Fitting a nanobody to a mixed polar and nonpolar site on an epimerase/dehydratase

A surface that mixes nonpolar side chains with charged and polar groups poses a double problem. A binder has to cover the nonpolar part closely while compensating the polar groups for the water it displaces. The site studied here was such a surface, formed by helix, strands and loops of an NAD-dependent epimerase/dehydratase domain-containing protein from Lactobacillales. The binder was a nanobody of 113 residues. Every structure and outcome was computed, and binding was never measured.

Target sequence: MGGTGYIGQGILSVLMQNKSQYELISLSRSGAKNHLNLVESVTYLAVDLTEPGDWQTVIDSSDLVIDCVGIFLPSKKKNTSYEKNSIAPAKTVIDELAVKTKQTKFIFIAANNAPWILNDYMKAKEEVIAYGVKKLDNRFVAVYPGMVYDRQRLFNFIPGIILHVAINGLHLNFLKKYRPIKRQTFNQEILRIINNQPSDLTNKIS

Starting nanobody: DVQLVESGGGLVQPGGSLRLSCAASESIVSIYSMAWYRQGPGEQRELVAVIFRDGGLIYADSVKGRFTISRDNAKNMVYLLMSNLRPEDTAVYYCNRLQRSPWGQGTQVTVSS

A model of the two together, with the target as the first chain:
């Protein structure tokens, strides 16, 4: 879910490098439409999760669903909200998995911590986690990154480098809760989780 | 490397039918999801139909109710039965295991009056 976004493209790029092991499908509202330089060897499907359709067949036939869908800030201009764009899509897929599958896992990309001005963002993530644990039990896996950064996204790259230097260079340990992580390292931790290997990202840090 | 060979294309009138075949060089049809794609002139390759490992089926909206994907695991074959063909179905058709290189040569389907 959300494979055309920043997080989803990173995860798909790592999985594509091991393509003999993985069948990769991205579900999004627009599919590949209006996207440039998408990861190859991925089937991009445009779907509407608000209606019954092909997304149910895809989900029901899958071994694993990774939810990278969500918004950072709602926009009335774009008619976005946390309920519409982050919570409802996740709950819809969790409900399908709970009813139609016995073993399919759901990996949810949550967040470790965020500034207080993003409190509603964190509450949206927490609501999905509570729902996923209730419906899927041990098939639900929450992942708690902080700021995922690399050179390709300047919005995240500069703050991520500053935060890394503050924690590790200046020993400002109270900033560890924002958990800056290089995109490549984050993607490798997701690969570990997919393969049932231990990862620190499955635990929140304070 | 698995080789995939598409066949059964040709020229057909609107409303006609064709059955496309895909032969795999190895016994992979039972263990992987298989799909048909098509590519018109100057267009990107688009998904037409998928048959998942568990037998689940999906179709592009443009072909629902007209096309049927199937497989024969014993023969290591994938099929696309196309009926009620339209001029817009004109394309090179490829079978593949969900967007995996290398691609076969494809088989040309031309729907023309």
């Amino acid at each position: 879910m959300g494979g055309t976004g920043y997080i989803g493209q990173g995860i798909l790029s790592v999985l594509m490098q091991n393509k003999s092991q993985y069948e990769l499908i991205s579900l999004s509202r627009s599919g590949a439409k209006n996207h440039l330089n998408l990861v190859e060897s991925v089937t991009y499907l445009a779907v509407d999760l608000t209606e019954p359709g092909d997304w149910q067949t895809v989900i029901d036939s899958s071994d694993l669903v990774i939810d990278c869908v969500g918004i950072f800030l709602p926009s009335k201009k774009k008619n976005t909200s946390y309920e519409k764009n982050s919570i409802a899509p996740a709950k819809t897929v969790i409900d399908e998995l709970a009813v139609k599958t016995k073993q399919t896992k759901f990996i949810f990309i949550a967040a470790n911590n965020a500034p207080w001005i993003l409190n509603d963002y964190m509450k949206a993530k927490e609501e999905v986690i509570a729902y996923g644990v209730k419906k899927l039990d041990n098939r639900f896996v929450a992942v708690y990154p902080g700021m995922v950064y690399d050179r390709q996204r300047l919005f995240n790259f500069i703050p991520g480098i500053i935060l890394h230097v503050a924690i590790n260079g200046l020993h400002l340990n109270f900033l560890k809760k924002y958990r800056p992580i290089k995109r490549q390292t984050f993607n490798q931790e997701i690969l570990r989780i997919i393969n049932n290997q231990p990862s620190d990202l499955t635990n929140k840090i304070s | 490397d698995v080789q995939l060979v598409e066949s059964g294309g040709g020229l057909v009138q609107p409303g006609g039918s064709l059955r496309l075949s895909c032969a795999a060089s190895e016994s992979i049809v039972s263990i992987y999801s298989m799909a048909w794609y098509r590519q018109g002139p100057g267009e990107q390759r688009e998904l037409v139909a998928v048959i998942f490992r568990d037998g689940g089926l999906i179709y592009a909206d443009s072909v629902k109710g007209r096309f049927t994907i199937s497989r024969d695991n014993a023969k290591n074959m994938v099929y696309l039965l196309m009926s009620n063909l339209r001029p817009e179905d004109t394309a090179v058709y490829y079978c593949n295991r969900l967007q995996r290189s290398p691609w076969g040569q494809g088989t040309q389907v031309t729907v023309s009056s």

Residues were numbered sequentially along each chain, without an antibody numbering scheme. In the starting model, the nanobody's CDR2 lay against the target's I25 and the helix carrying D54, T57, V58 and S61. CDR1 met the target's E23, and CDR3 reached its loop residues K19 and S41. Each candidate carried one nanobody mutation and was compared with the baseline, the best design up to that point.

F52Y, in CDR2, ranked far lower than the starting design. F52 had rested against the target's I25, T57, V58 and S61, whereas the tyrosine candidate yielded no reliable pose. The added hydroxyl may have found neither room nor a partner in this largely nonpolar patch.

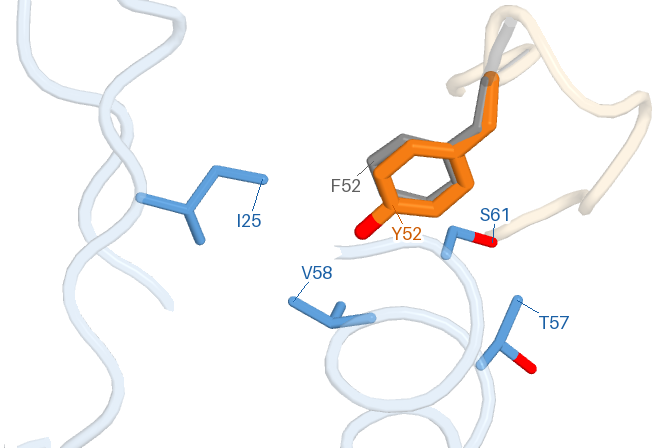
F52Y laid onto the earlier pose by target I25, T57, V58 and S61, with the old side chain gray, the new one orange and target residues blue. Dashes in these pictures mark polar contacts in a single prediction; a bond that most other predictions lack is treated as absent in the text.

S33H, in CDR1, ranked lower. Serine had made both backbone and side-chain hydrogen bonds with the target's E23. Histidine kept the backbone bond but otherwise only leaned on the glutamate. The nanobody's L98 gained contact with the target's I25, which apparently did not make up for the lost bond.

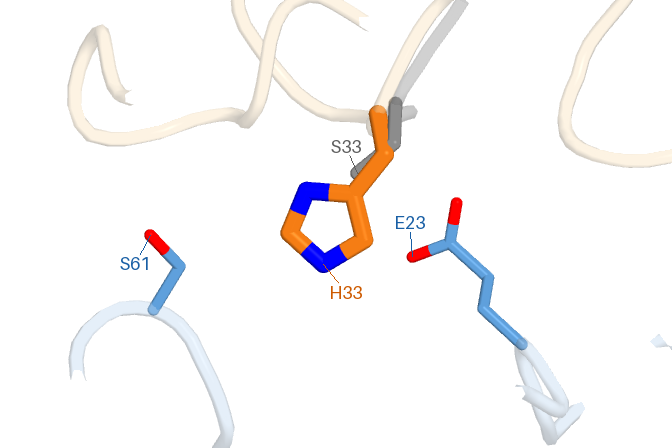
S33H beside target E23 and S61.

With R100G, in CDR3, the design ranked higher and became the baseline. Arginine had lain against the target's K19 and hydrogen-bonded to the backbone of K19 and Y22, while glycine made no persistent contact. The nanobody's R53 and L98 also lost their salt bridge and packing, respectively, with the target's E23. These losses did not explain the gain. Glycine may have let the loop settle more comfortably, or removed a positive charge too near the lysine.

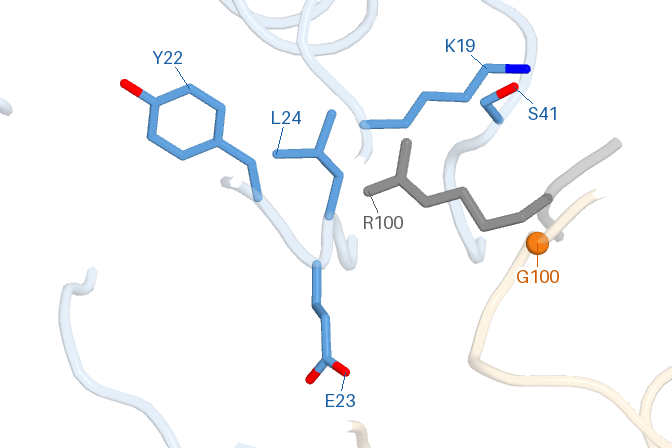
R100G near target K19, Y22, E23, L24 and S41.

S33N ranked below this new baseline. Asparagine still hydrogen-bonded to the target's E23 and packed against it, but the backbone bond was gone. Elsewhere, the nanobody's L98 regained contact with E23, and its D61 no longer sat near the like-charged target D54. The longer side chain probably could not support both of serine's bonds at once.

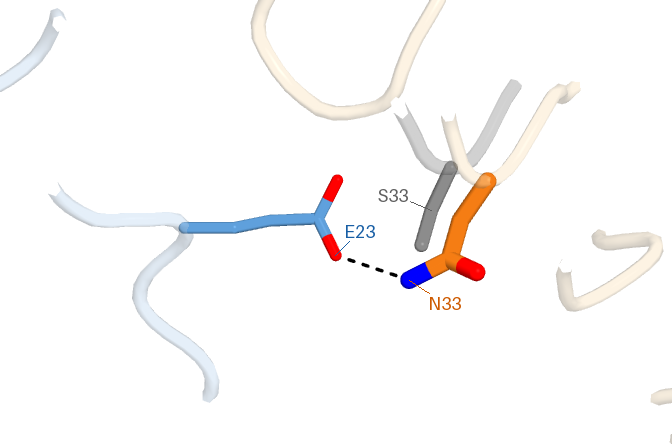
S33N beside target E23.

Q99R, in CDR3, ranked lower. In the baseline, glutamine lay along the target's S41, V42 and T43, but arginine only grazed S41. A long, charged side chain seemed poorly matched to these small, neutral residues.

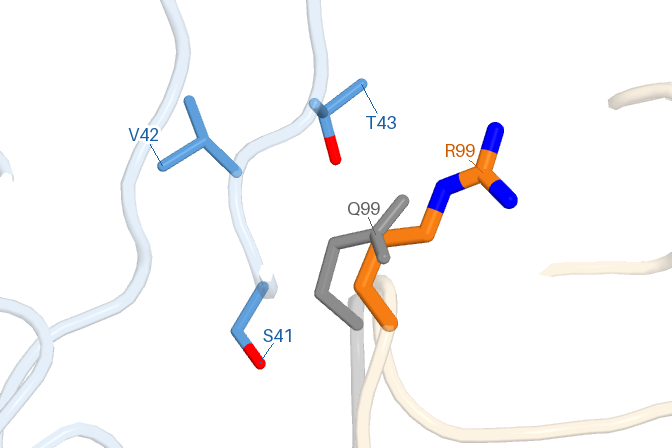
Q99R near target S41, V42 and T43.

The CDR2 mutation D54N left the ranking essentially unchanged and was not retained. Aspartate and asparagine each touched the target's S61 and hydrogen-bonded to it. Either can accept a bond from a hydroxyl, so the negative charge appeared dispensable.

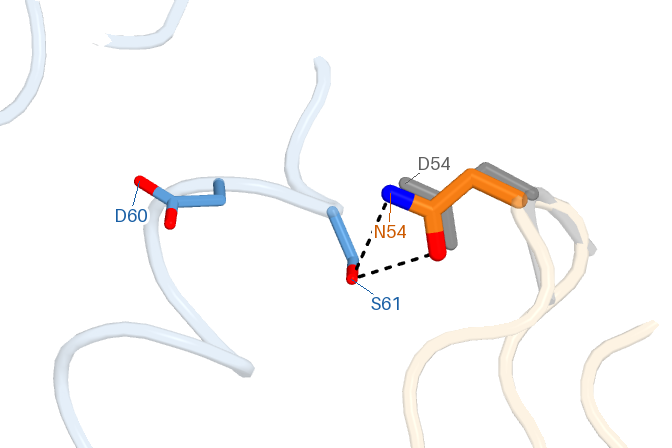
D54N beside target D60 and S61.

F52L ranked far lower. Of the target residues that phenylalanine had covered, leucine reached only T57. The nanobody's D54 lost its hydrogen bond to the target's S61, and its D61 moved away from the target's D54. Nonpolar character alone seemed insufficient: the broad ring probably both filled the patch and held the neighbouring loop residues in place.

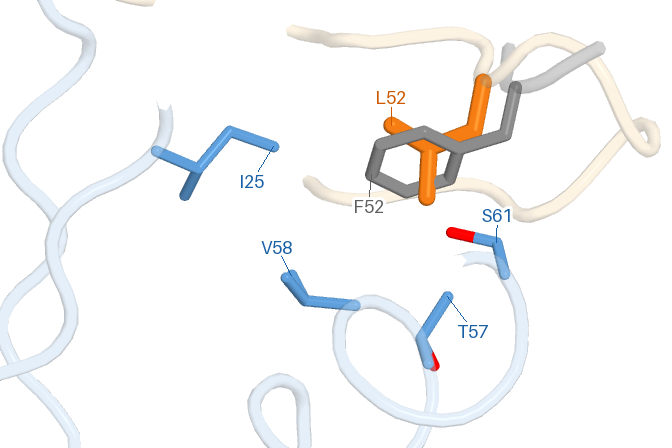
F52L near target I25, T57, V58 and S61.

Y32F, in CDR1, ranked about level with the baseline, which stayed in place. Both rings only brushed the target's S20 and E23, suggesting that the tyrosine hydroxyl contributed little at this edge of the interface.

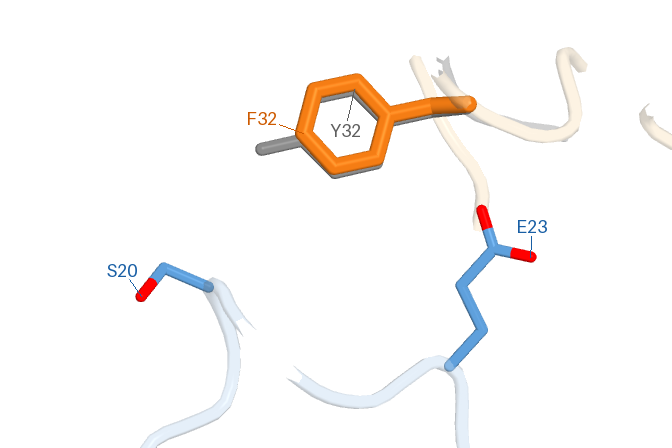
Y32F near target S20 and E23.

For R97I, in CDR3, the ranking was far lower. The baseline's arginine hydrogen-bonded to the backbone of the target's K19, and with isoleucine no dependable pose emerged. A short, branched hydrocarbon could not supply that bond, and it may also have altered the shape of the loop.

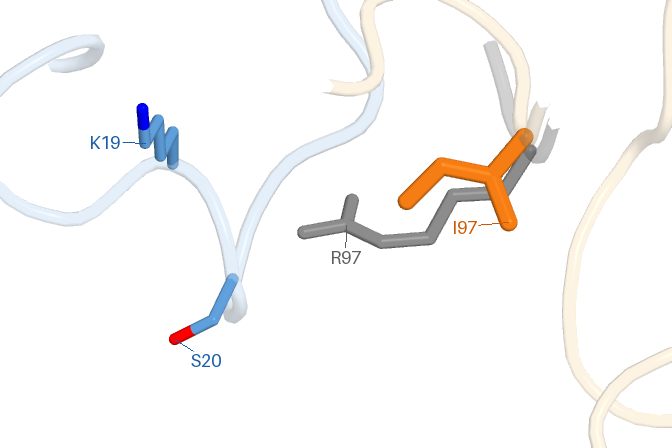
R97I near target K19 and S20.

Q99N ranked higher and was carried forward alongside R100G. Glutamine had simply packed against the target's S41, V42 and T43. Asparagine stayed against S41 and V42 while hydrogen-bonding to the backbone of L24, S41 and T43, and to the T43 side chain. Shortening the residue by one methylene apparently set the amide where its donor and acceptor groups could both find partners.

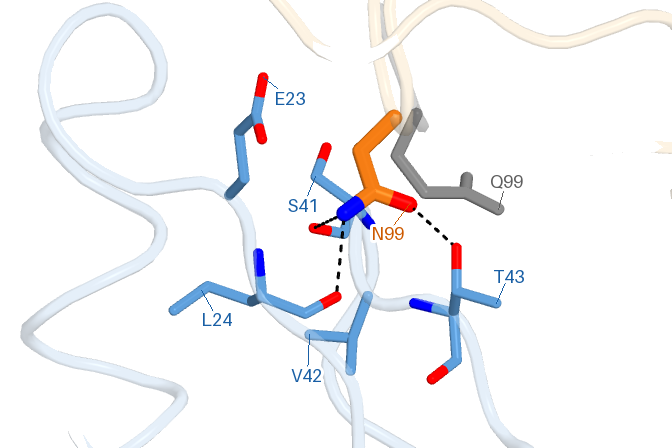
Q99N among target E23, L24, S41, V42 and T43.

S33R ranked far lower. Serine's hydrogen bonds with the target's E23 gave way to a complex that could not be placed with confidence. Although arginine can pair with glutamate, it was probably too long for so close an approach.

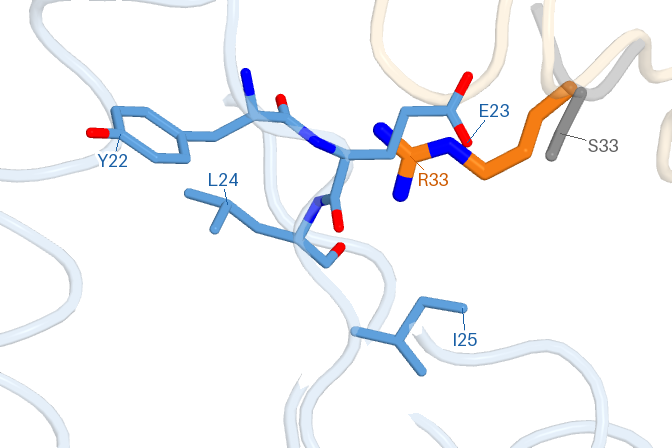
S33R laid onto the earlier pose by target Y22, E23, L24 and I25.

F52W ranked far below the baseline. The phenyl ring's fit against the target's I25, T57, V58 and S61 was replaced by no credible pose. Taken with the tyrosine and leucine candidates, this suggested a space closely matched to phenylalanine, with little tolerance for a larger or smaller group.

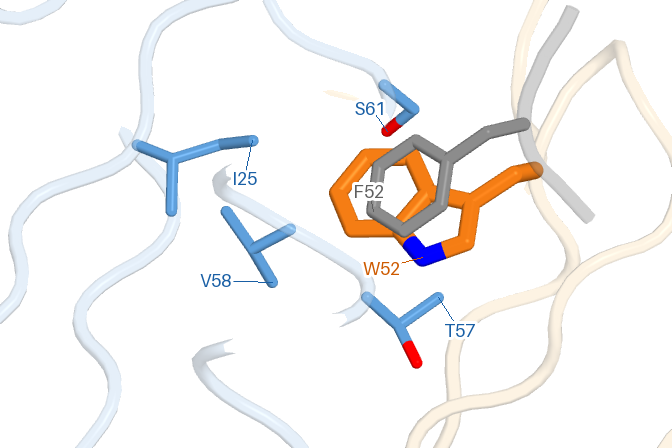
F52W near target I25, T57, V58 and S61.

The ranking was lower for I58F, in CDR2. Isoleucine had packed against D54, T57 and V58 of the target helix. Phenylalanine kept D54 and V58 and reached the target's L45, but left T57. The rigid ring may have fitted the helix surface less well than an aliphatic chain.

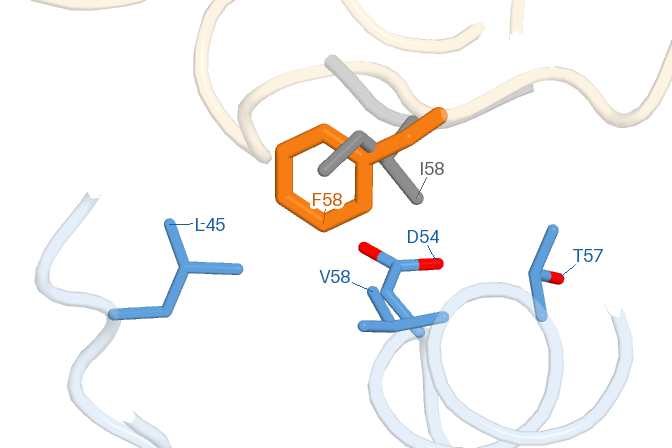
I58F near target L45, D54, T57 and V58.

S33L ranked far lower. Where serine had bonded to the target's E23, leucine gave no trustworthy pose. It was bulkier and offered the carboxylate no side-chain donor, which fitted the pattern of milder losses with the polar histidine and asparagine.

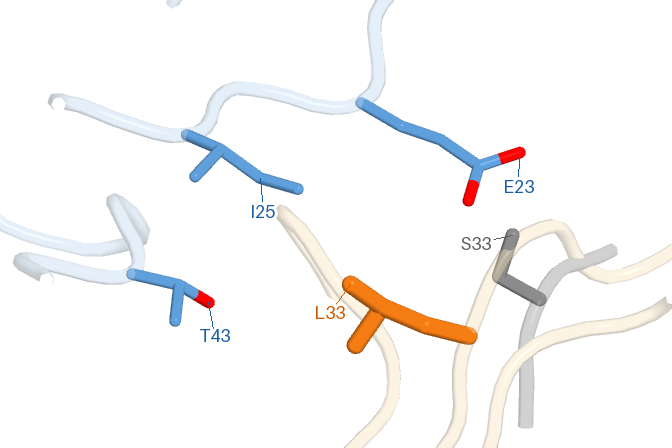
S33L near target E23, I25 and T43.

Y59N, in CDR2, made no appreciable difference to the ranking and was set aside. Tyrosine and asparagine alike had only marginal contact with the target's D54, so the interface seemed not to depend on this ring.

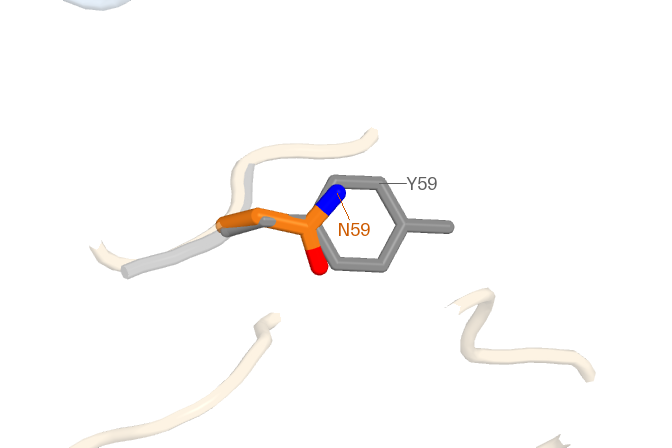
Y59N, with no target residue close enough to be drawn.

N99E ranked far lower. Asparagine's hydrogen-bond network with the target's L24, S41 and T43 was exchanged for an unresolved pose. Glutamate was as long as the earlier glutamine, but its side chain could not donate to backbone carbonyls, and its charge may have been repelled by the target's nearby E23.

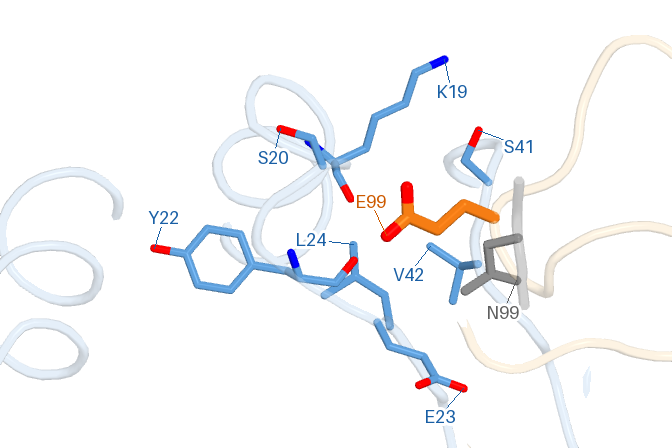
N99E near target K19, S20, Y22, E23, L24, S41 and V42.

I58L ranked roughly even with the baseline, and isoleucine was kept. Leucine packed against the target's D54 and V58 but no longer against T57. Since phenylalanine had also lost T57, its lower rank more likely reflected bulk or shape than that missing contact.

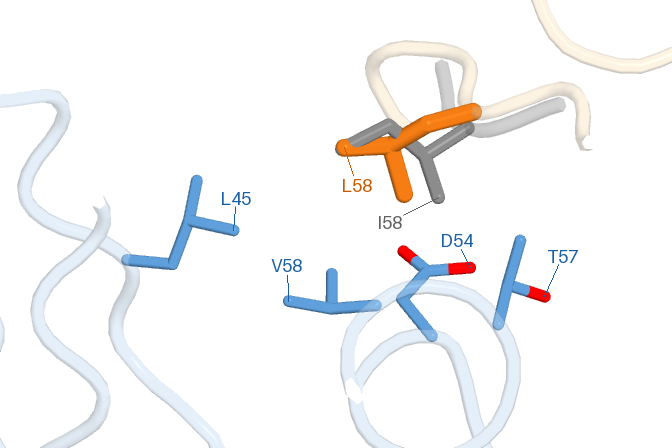
I58L near target L45, D54, T57 and V58.

The best design overall combined R100G and Q99N. It ranked far higher than the starting nanobody, although its predicted interface was only moderately confident.

Final nanobody: DVQLVESGGGLVQPGGSLRLSCAASESIVSIYSMAWYRQGPGEQRELVAVIFRDGGLIYADSVKGRFTISRDNAKNMVYLLMSNLRPEDTAVYYCNRLNGSPWGQGTQVTVSS

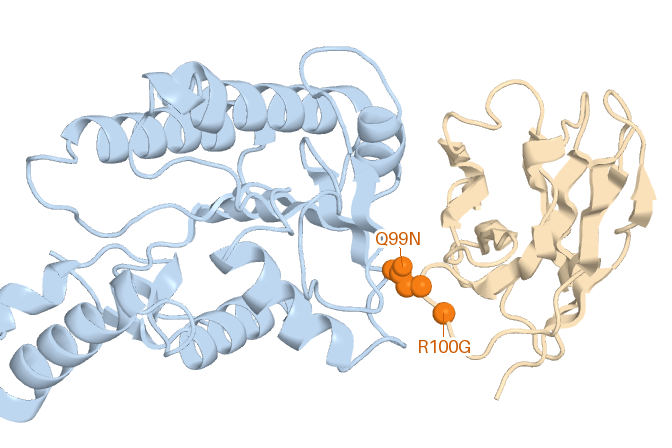
The whole final complex, with the target pale blue, the nanobody pale orange and the side chains that differ from the start as orange spheres.

For this target, the predictions favored close fit and well-placed hydrogen bonds. They favored phenylalanine at nanobody position 52, over the target's I25, T57, V58 and S61, and a medium-sized aliphatic residue at 58, against the helix. The polar part of the site called for a small hydroxyl side chain at 33 to engage the target's E23, arginine at 97 to reach its K19 backbone, and a short neutral amide at 99 to bond with its L24, S41 and T43. Glycine was preferred to arginine at 100.

Nanobody positions 32, 54 and 59 tolerated the single mutation tried at each. The modelled salt bridges from the nanobody's R53 to the target's D63, and from its K64 to the target's D54, persisted but were not tested directly. The changes that the predictions disfavored were a larger residue at 33, a departure from phenylalanine at 52, an aromatic ring at 58, isoleucine at 97 and a long side chain of either charge at 99.